# Designing an antibody Fv against an ArsR-related transcription regulator from Thermoplasma

Target sequence: MSHYISIMESSCKVIKLRSPDLSDYEDREKIVESLASKVRLAILDLMVEYGEVCTCELVPALGLSQPTITIHLSKLYEAGIIEKREVKKFTFYHINPRYSGIVESVLRLR

Starting Fv, numbered sequentially along each chain: VH: EVQLQESGTELVKPGASVKISCKASGYTSTVAYMHWVKQRPEQGLEWIGYILTYDGKTKYNEKFKVKATLTADQSSSTAYMQLNSLTSEDSAVYFCKRAGYTPAQGEYWGQGTTLTVSS VL: DIELTQSPSSLSASLGGKVTITCKASQDIIINLGWYQHKPGKGPRLLIHYAEILQPGIPSRFRGSGSGRDYSFSISNLEGGDIATYYCLQRYDGYTFGGGTKLEIK

Structure prediction before any mutation:
Amino acid sequence: MSHYISIMESSCKVIKLRSPDLSDYEDREKIVESLASKVRLAILDLMVEYGEVCTCELVPALGLSQPTITIHLSKLYEAGIIEKREVKKFTFYHINPRYSGIVESVLRLR
Amino acid sequence: EVQLQESGTELVKPGASVKISCKASGYTSTVAYMHWVKQRPEQGLEWIGYILTYDGKTKYNEKFKVKATLTADQSSSTAYMQLNSLTSEDSAVYFCKRAGYTPAQGEYWGQGTTLTVSS
Amino acid sequence: DIELTQSPSSLSASLGGKVTITCKASQDIIINLGWYQHKPGKGPRLLIHYAEILQPGIPSRFRGSGSGRDYSFSISNLEGGDIATYYCLQRYDGYTFGGGTKLEIK
């Protein structure tokens, strides 16, 4: 028994895989995490529908508090998925076209 | 950029059906809310409905729920509107439309399809 | 079902002048109102959304205002290129166009 286990361990040669540097994936992780929410997917879907949306109309559309909406928008914005513009007293958000491909892919999941 | 190309002008008889197409090109756009709008010179513009081109989800103006049927072909980026039981009231220009992704892109509109229903 | 009453149905004005068009909703639409320009042979063009917010590239001589049920649209310093039919649109509940205003410039 002990001899068999020792032989398997000493003769078990595994092809060495490349050791990835996990820090290379931090930006991609943030992007993917920003999309992992039904609320944020709904926000993106509204942006596909209307082109751009303001914070004020997302509150009644989603039935969530303004602070909650702001957190969700911040997560998308900090990941670069959405862009904003301020006009008068409004802040409008739209999908960053650089990421429209992944947004569409995630929305097509079904 | 994205361009919407509609099918050509149609001349049809009352009681027939017609199917108008709207093909998106230029930019890959596989998820779009494609809207349809009716324009008559003396009655202006009317919203017919939309279709989500990816999964075929629709929303209709109640006025057009029986008159119009919206469909889409995922693989060709083409939306369709079928109009049934045509009457002279259906003679109009029909537009397809979708939003752009940015404010600078605005909206994309087809060139319009003129439908004439001759009595 | 939300109705929009747009006034006037037509109007005529001089180059360099100013016109004002109104749109009254059958209920409060909380600034969910846009203004479109439609020229023959082309698709409509969105000028203003959210009652007062100009789309990029639209000159500031186009202006929108209003709240609740009562909305207003004006064009200052009229140019020949402004000959068109103008429509208001609500998107608060479904989509409803106003009856349109034909603008002619003499």

All structures, and all gains, losses and ties in binding, were computed rather than measured.

## Step 1: VH Trp101, VL Tyr52 and VL Asp95

Predicted affinity turned out much lower with tryptophan in place of VH Tyr101, tyrosine in place of VL Glu52 and aspartate in place of VL Tyr95. Originally, VH Tyr101 in CDR-H3 had hydrogen-bonded to target Glu104, VL Glu52 in CDR-L2 had paired with target Lys88, and VL Tyr95 in CDR-L3 had hydrogen-bonded to target Glu49. The variant could not be placed reliably, so its contacts were unknown. The starting design remained the reference, the best design so far.

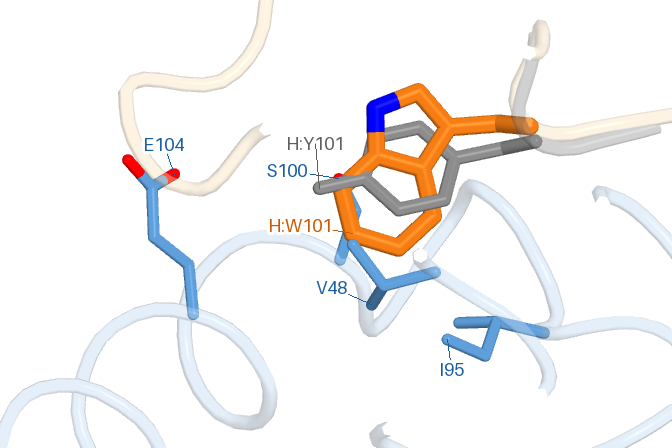
Tryptophan in place of VH Tyr101 near target Ile95 and Glu104, with the old side chain gray, the new one orange and target residues blue. Each close-up shows one of several predicted models, with close polar atoms joined by dashes; the text counts only contacts that most of the models share.

## Step 2: VH Ala100 and VL Lys95

The variant with alanine in place of VH Gly100 and lysine in place of VL Tyr95 was predicted to bind about as strongly as the reference. The alanine, like the glycine, only grazed target Gly51. The lysine gave up the hydrogen bond to target Glu49, suggesting that this bond was dispensable. Neither swap was kept.

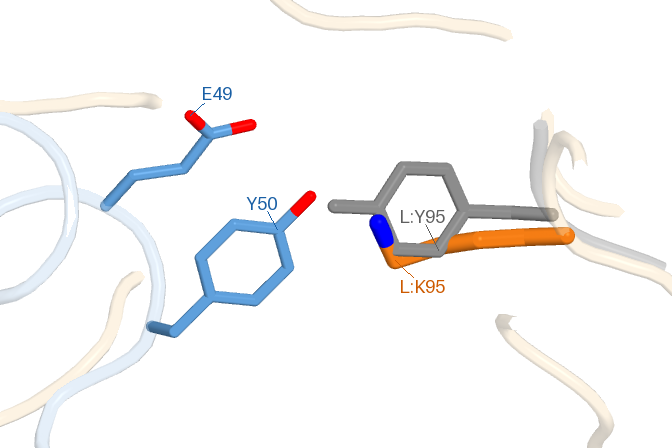
Lysine in place of VL Tyr95, with target Glu49 and Tyr50.

## Step 3: VH Glu101

The computed effect of glutamate in place of VH Tyr101 was a reduction in binding. The tyrosine had rested against target Ile95, Ser100 and Glu104. An acid there might have repelled Glu104, but no reliable pose emerged to support that idea. The reference stood.

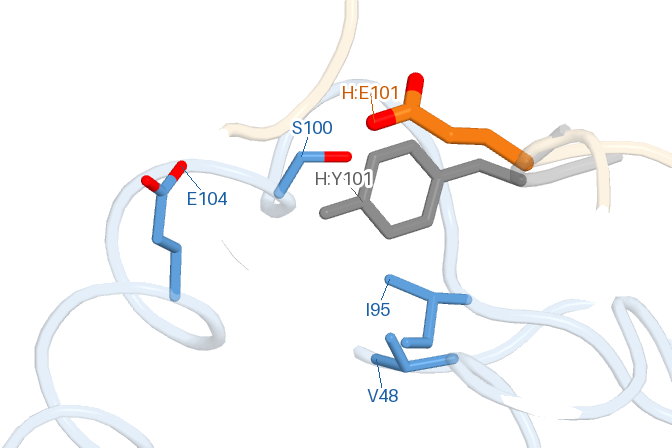
Glutamate in place of VH Tyr101, with target Ile95, Ser100 and Glu104.

## Step 4: VH Leu31, Arg52 and Glu101

With leucine in place of VH Val31, arginine in place of VH Leu52 and glutamate in place of VH Tyr101, predicted affinity turned out much higher. In CDR-H1, the valine had touched target Glu104 and Arg108; the longer leucine kept Glu104 and reached the nonpolar Val48 and Val103. In CDR-H2, the arginine formed a salt bridge with target Asp45 where there had been no steady contact, and nearby VH Tyr54 gained a hydrogen bond to the same aspartate.

The glutamate hardly met the target. Since it had been unfavorable alone, the gain probably came from one or both of the other swaps. All three entered the new reference.

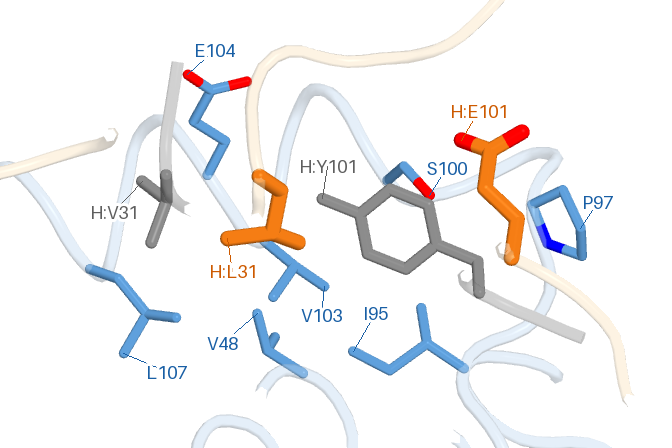
Leucine in place of VH Val31 and glutamate in place of VH Tyr101, with target Val48, Val103 and Glu104.

## Step 5: VH Lys33, Leu54 and Met101

The variant carrying lysine in place of VH Tyr33, leucine in place of VH Tyr54 and methionine in place of VH Glu101 was expected to bind much less strongly. Both tyrosines had hydrogen-bonded to target Asp45, and neither replacement did. The lysine also lost the ring's packing on target Asp45 and Val48. Although the methionine reached target Ile95, the pose shifted and VL His49 lost target Glu52. The swaps were dropped.

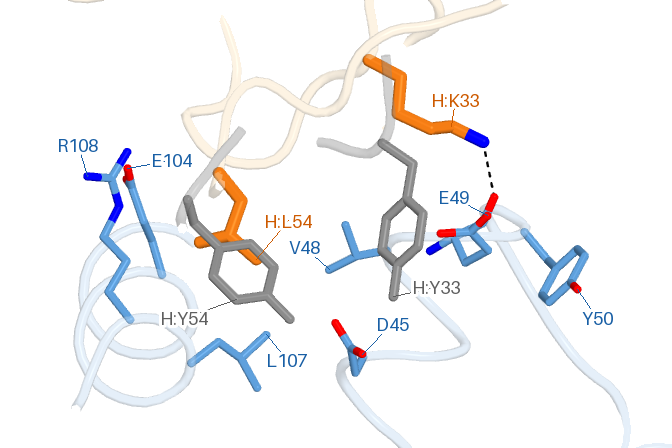
Leucine in place of VH Tyr54 and lysine in place of VH Tyr33, with target Asp45, Val48 and Arg108.

## Step 6: VH Phe31, VH Gln50 and VL Ile56

Phenylalanine in place of VH Leu31, glutamine in place of VH Tyr50 and isoleucine in place of VL Pro56 together reduced predicted binding. The glutamine gained a hydrogen bond to target Glu49, and the isoleucine packed against target Arg85. The phenylalanine, perhaps too bulky for the leucine's site, left target Val48, Val103 and Glu104 for Arg108. The reference was retained.

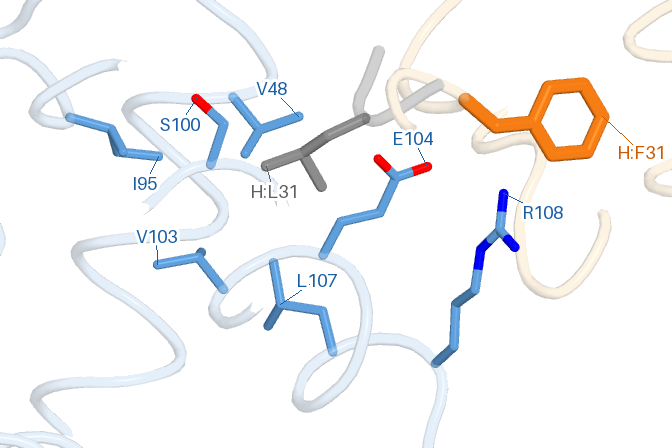
Phenylalanine in place of VH Leu31, with target Val48, Val103 and Arg108.

## Step 7: VH Phe54

Computed affinity following the swap to phenylalanine in place of VH Tyr54 was essentially unchanged. Without its hydroxyl, the ring lost the hydrogen bond to target Asp45, but it stayed against Leu107 and traded Arg108 for Glu104. That hydrogen bond therefore seemed expendable. The reference kept its tyrosine.

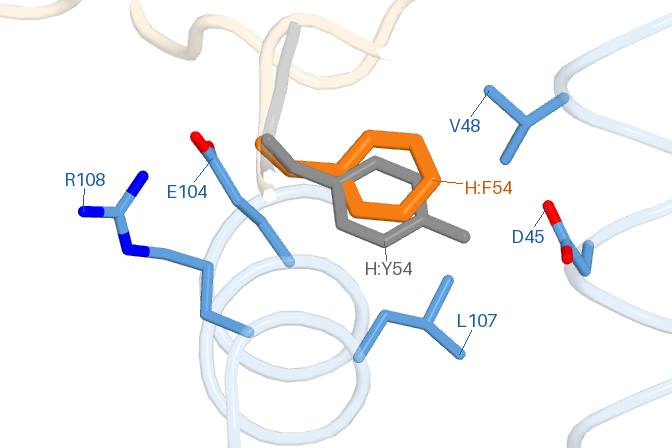
Phenylalanine in place of VH Tyr54, with target Asp45 and Leu107.

## Step 8: VH Leu102 and VL Lys53

The variant with leucine in place of VH Thr102 and lysine in place of VL Ile53 was predicted to bind far less strongly. The leucine preserved the contact with target Pro97. In CDR-L2, the isoleucine had covered target Val87, Lys88, Phe90 and Phe92, whereas the lysine held only the phenylalanines. Neighboring VL Glu52 also lost its bonds to target Lys88. A positive charge plausibly suited this largely nonpolar patch poorly, especially beside another lysine. Both swaps were discarded.

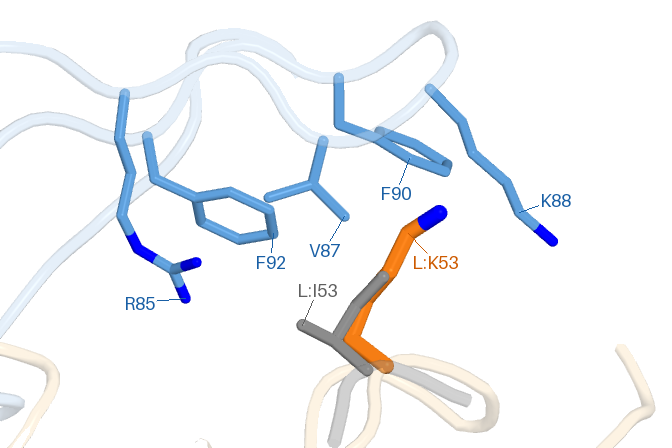
Lysine in place of VL Ile53, with target Val87, Lys88, Phe90 and Phe92.

## Step 9: VL Leu32

The modelled effect of leucine in place of VL Asn32 was an improvement in binding. This CDR-L1 position went from brushing target Glu57 to packing against it, presumably along the glutamate's nonpolar stem. VL Tyr50 also gained a hydrogen bond to the backbone of target Cys54, and VL Glu52 settled against target Phe90. This variant became the reference.

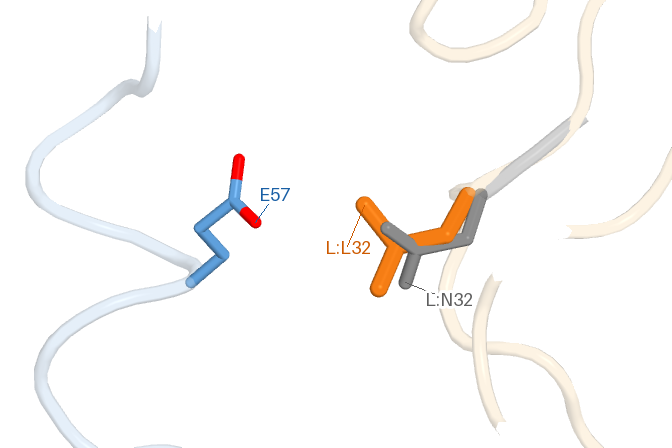
Leucine in place of VL Asn32, with target Glu57.

## Step 10: VL Trp54

Predicted affinity with tryptophan in place of VL Leu54 turned out about the same. The leucine had made no steady target contact, and the large ring merely skimmed target Lys88, apparently burying too little surface to help. It was not adopted.

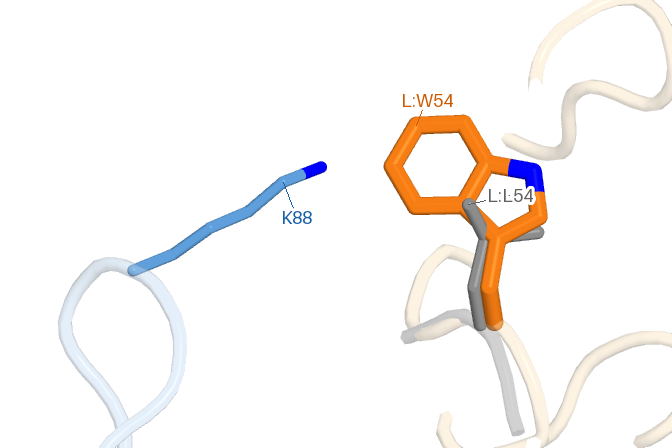
Tryptophan in place of VL Leu54, with target Lys88.

## Step 11: VL Ile50, Phe53 and Phe91

The variant with isoleucine in place of VL Tyr50, phenylalanine in place of VL Ile53 and phenylalanine in place of VL Arg91 was expected to bind much more weakly. The tyrosine's hydrogen bonds to target Cys54 and Glu57 vanished, as did the salt bridge from the CDR-L3 arginine to target Glu57. VL Phe53 also missed target Lys88. Nonpolar side chains could not replace the two polar partners of Glu57, a likely part of the cost. The reference stood.

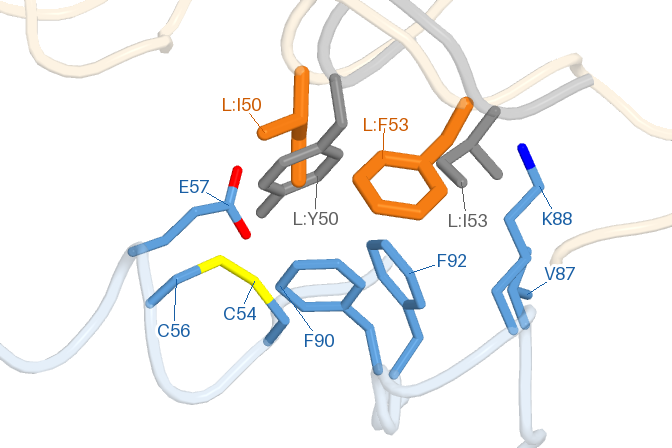
Isoleucine in place of VL Tyr50 and phenylalanine in place of VL Ile53, with target Cys54, Glu57 and Phe92.

## Step 12: VH Phe100 and VL Ile91

Phenylalanine in place of VH Gly100, together with isoleucine in place of VL Arg91, sharply reduced computed binding. The phenylalanine added packing on target Gly51 and Glu52. The isoleucine stayed against target Tyr50 but could not pair with Glu57, and VL Tyr50 lost its bond to target Cys54. Either the missing charge or crowding by the new ring could have been responsible. Neither swap was kept.

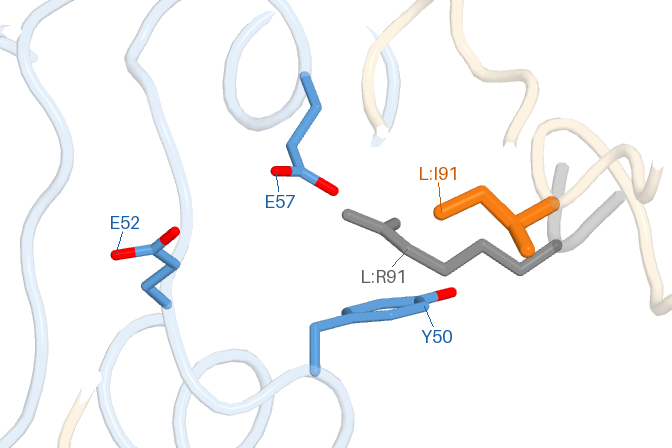
Isoleucine in place of VL Arg91, with target Tyr50 and Glu57.

## Step 13: VL Gln52, Tyr53 and Leu91

Predicted affinity turned out much lower following glutamine in place of VL Glu52, tyrosine in place of VL Ile53 and leucine in place of VL Arg91. The glutamate had formed salt bridges with target Lys88 and Lys89, while the neutral glutamine made no lasting contact. The tyrosine missed target Lys88, and the leucine surrendered the bridge to target Glu57. Losing charge pairs at both sites probably contributed. The reference was unchanged.

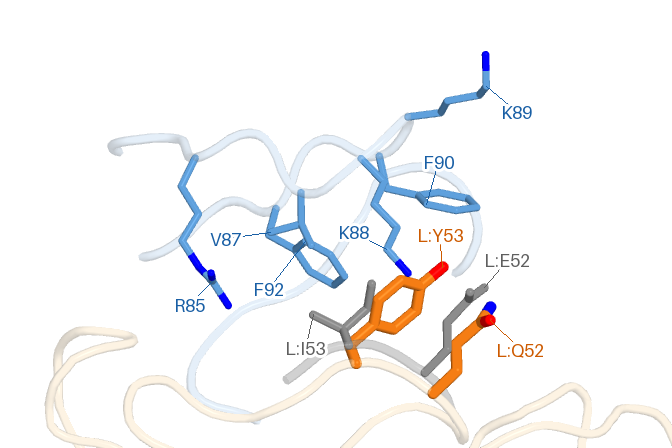
Tyrosine in place of VL Ile53 and glutamine in place of VL Glu52, with target Lys88, Lys89 and Phe90.

## Step 14: VL Tyr53

The variant with only tyrosine in place of VL Ile53 was predicted to bind less strongly. The ring touched the same four target residues as the isoleucine, yet VL Glu52 lost its hold on target Lys88 and Phe90. The larger side chain seemed to keep its own contacts at its neighbor's expense, and isoleucine stayed.

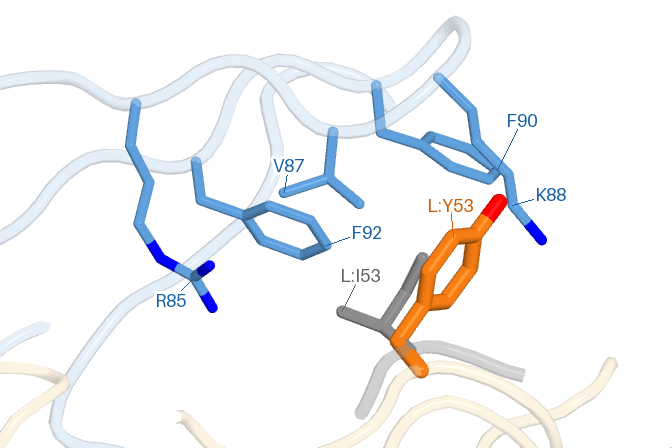
Tyrosine in place of VL Ile53, with target Val87, Lys88, Phe90 and Phe92.

## Step 15: VH Val31 and Glu99

The computed effect of valine in place of VH Leu31 and glutamate in place of VH Ala99 was a large reduction in binding. The shorter valine kept target Val48 and Glu104 but lost Ser100 and Val103. The CDR-H3 glutamate pressed against target Tyr50 and Gly51 without forming a salt bridge, which may have left its charge poorly accommodated. Both swaps were dropped.

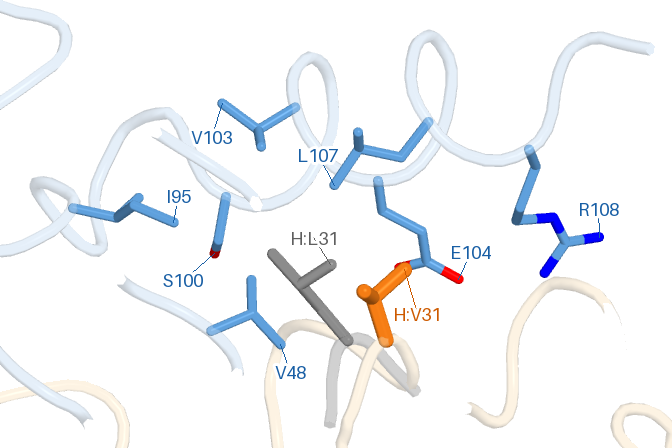
Valine in place of VH Leu31, with target Val48, Ser100 and Val103.

## Step 16: VH Ser104

Modelled affinity with serine in place of VH Ala104 turned out about the same. Neither residue at this CDR-H3 position made steady contact with the target, so the hydroxyl apparently had nothing to offer. The reference kept its alanine.

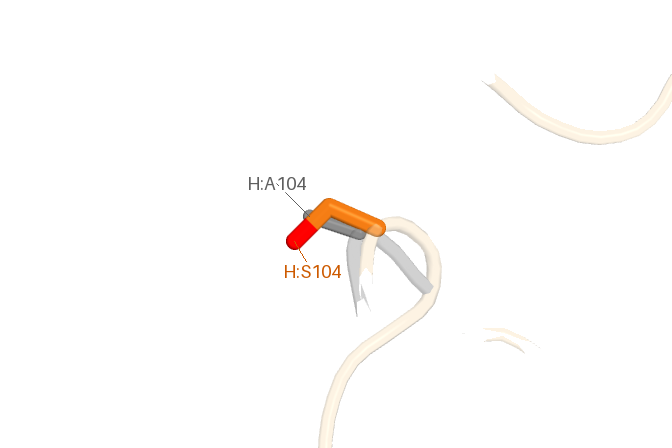
Serine in place of VH Ala104, with no target residue near enough to draw.

## Step 17: VH His27 and Phe29

The variant with histidine in place of VH Tyr27 and phenylalanine in place of VH Ser29 was predicted to bind more strongly. Neither new CDR-H1 residue steadily touched the target. VH Tyr54 gained packing on target Asp45, while VH Leu31 lost target Val103 and VL Tyr95 lost target Tyr50. These contacts did not explain the gain, though a change in loop shape was possible. Both swaps entered the reference.

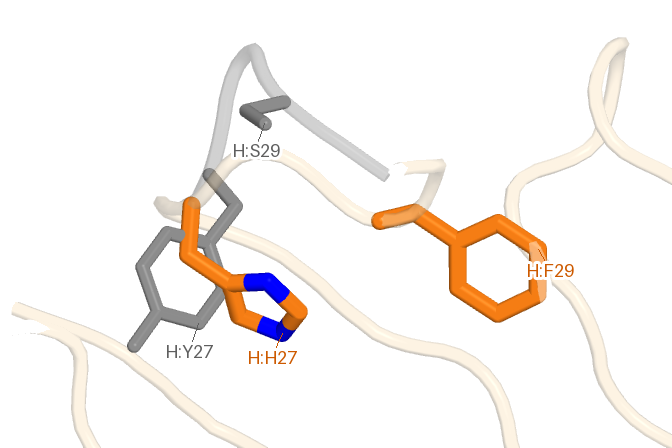
Phenylalanine in place of VH Ser29 and histidine in place of VH Tyr27, with the old binder overlaid on the new pose and no target residue near enough to draw.

## Step 18: VH Ile31 and VL Thr32

Isoleucine in place of VH Leu31 and threonine in place of VL Leu32 together lowered predicted binding. The isoleucine kept target Val48 and Glu104 but exchanged Ser100 for Leu107 and Arg108. The smaller threonine scarcely reached target Glu57, undoing the packing gained in step 9. The reference was retained.

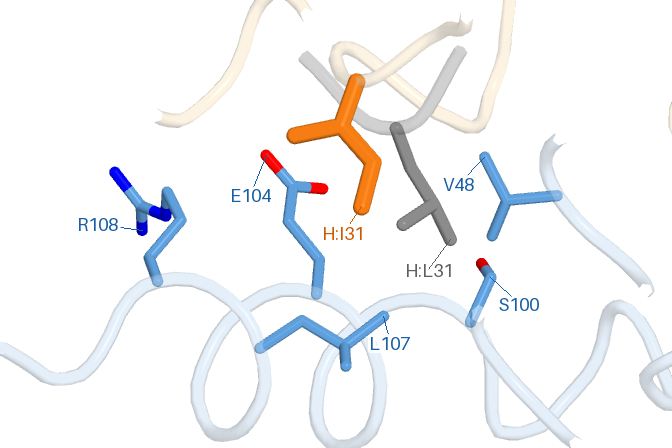
Isoleucine in place of VH Leu31, with target Val48, Ser100 and Leu107.

## The final design

The best design was that of step 17. It carried VH His27, Phe29, Leu31, Arg52 and Glu101 with VL Leu32, had a confidently modelled interface, and was predicted to bind far more strongly than the starting Fv.

Final sequence: VH: EVQLQESGTELVKPGASVKISCKASGHTFTLAYMHWVKQRPEQGLEWIGYIRTYDGKTKYNEKFKVKATLTADQSSSTAYMQLNSLTSEDSAVYFCKRAGETPAQGEYWGQGTTLTVSS VL: DIELTQSPSSLSASLGGKVTITCKASQDIIILLGWYQHKPGKGPRLLIHYAEILQPGIPSRFRGSGSGRDYSFSISNLEGGDIATYYCLQRYDGYTFGGGTKLEIK

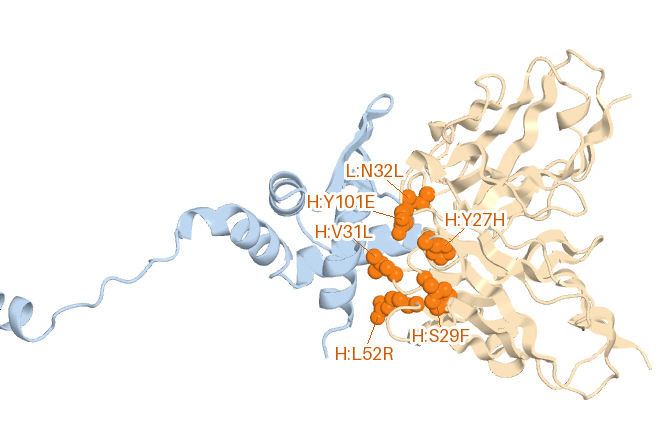
The final complex, with the target pale blue, the binder pale orange and side chains that differ from the start as orange spheres.

## What the predictions favored

On the target's helices, the predictions favored leucine at VH position 31 against Val48, Ser100 and Glu104, with VH Arg52 and Tyr33 engaging target Asp45. At VH position 54, either tyrosine or phenylalanine served against target Leu107. Target Glu57 was best met by a positive charge from VL Arg91, a hydrogen bond from VL Tyr50 and packing from VL Leu32. The patch of target Val87, Phe90 and Phe92 favored the compact, nonpolar VL Ile53, beside an acidic VL Glu52 paired with target Lys88.

The changes to avoid were a ring or a positive charge at VL position 53, removal of the charge on VL Glu52 or Arg91, and replacement of either favored leucine. Of these, only VL Tyr53 and the leucine-versus-asparagine choice at VL position 32 were compared in isolation, so the others rested on combined swaps. Added packing was generally not favored when it came at the cost of established salt bridges.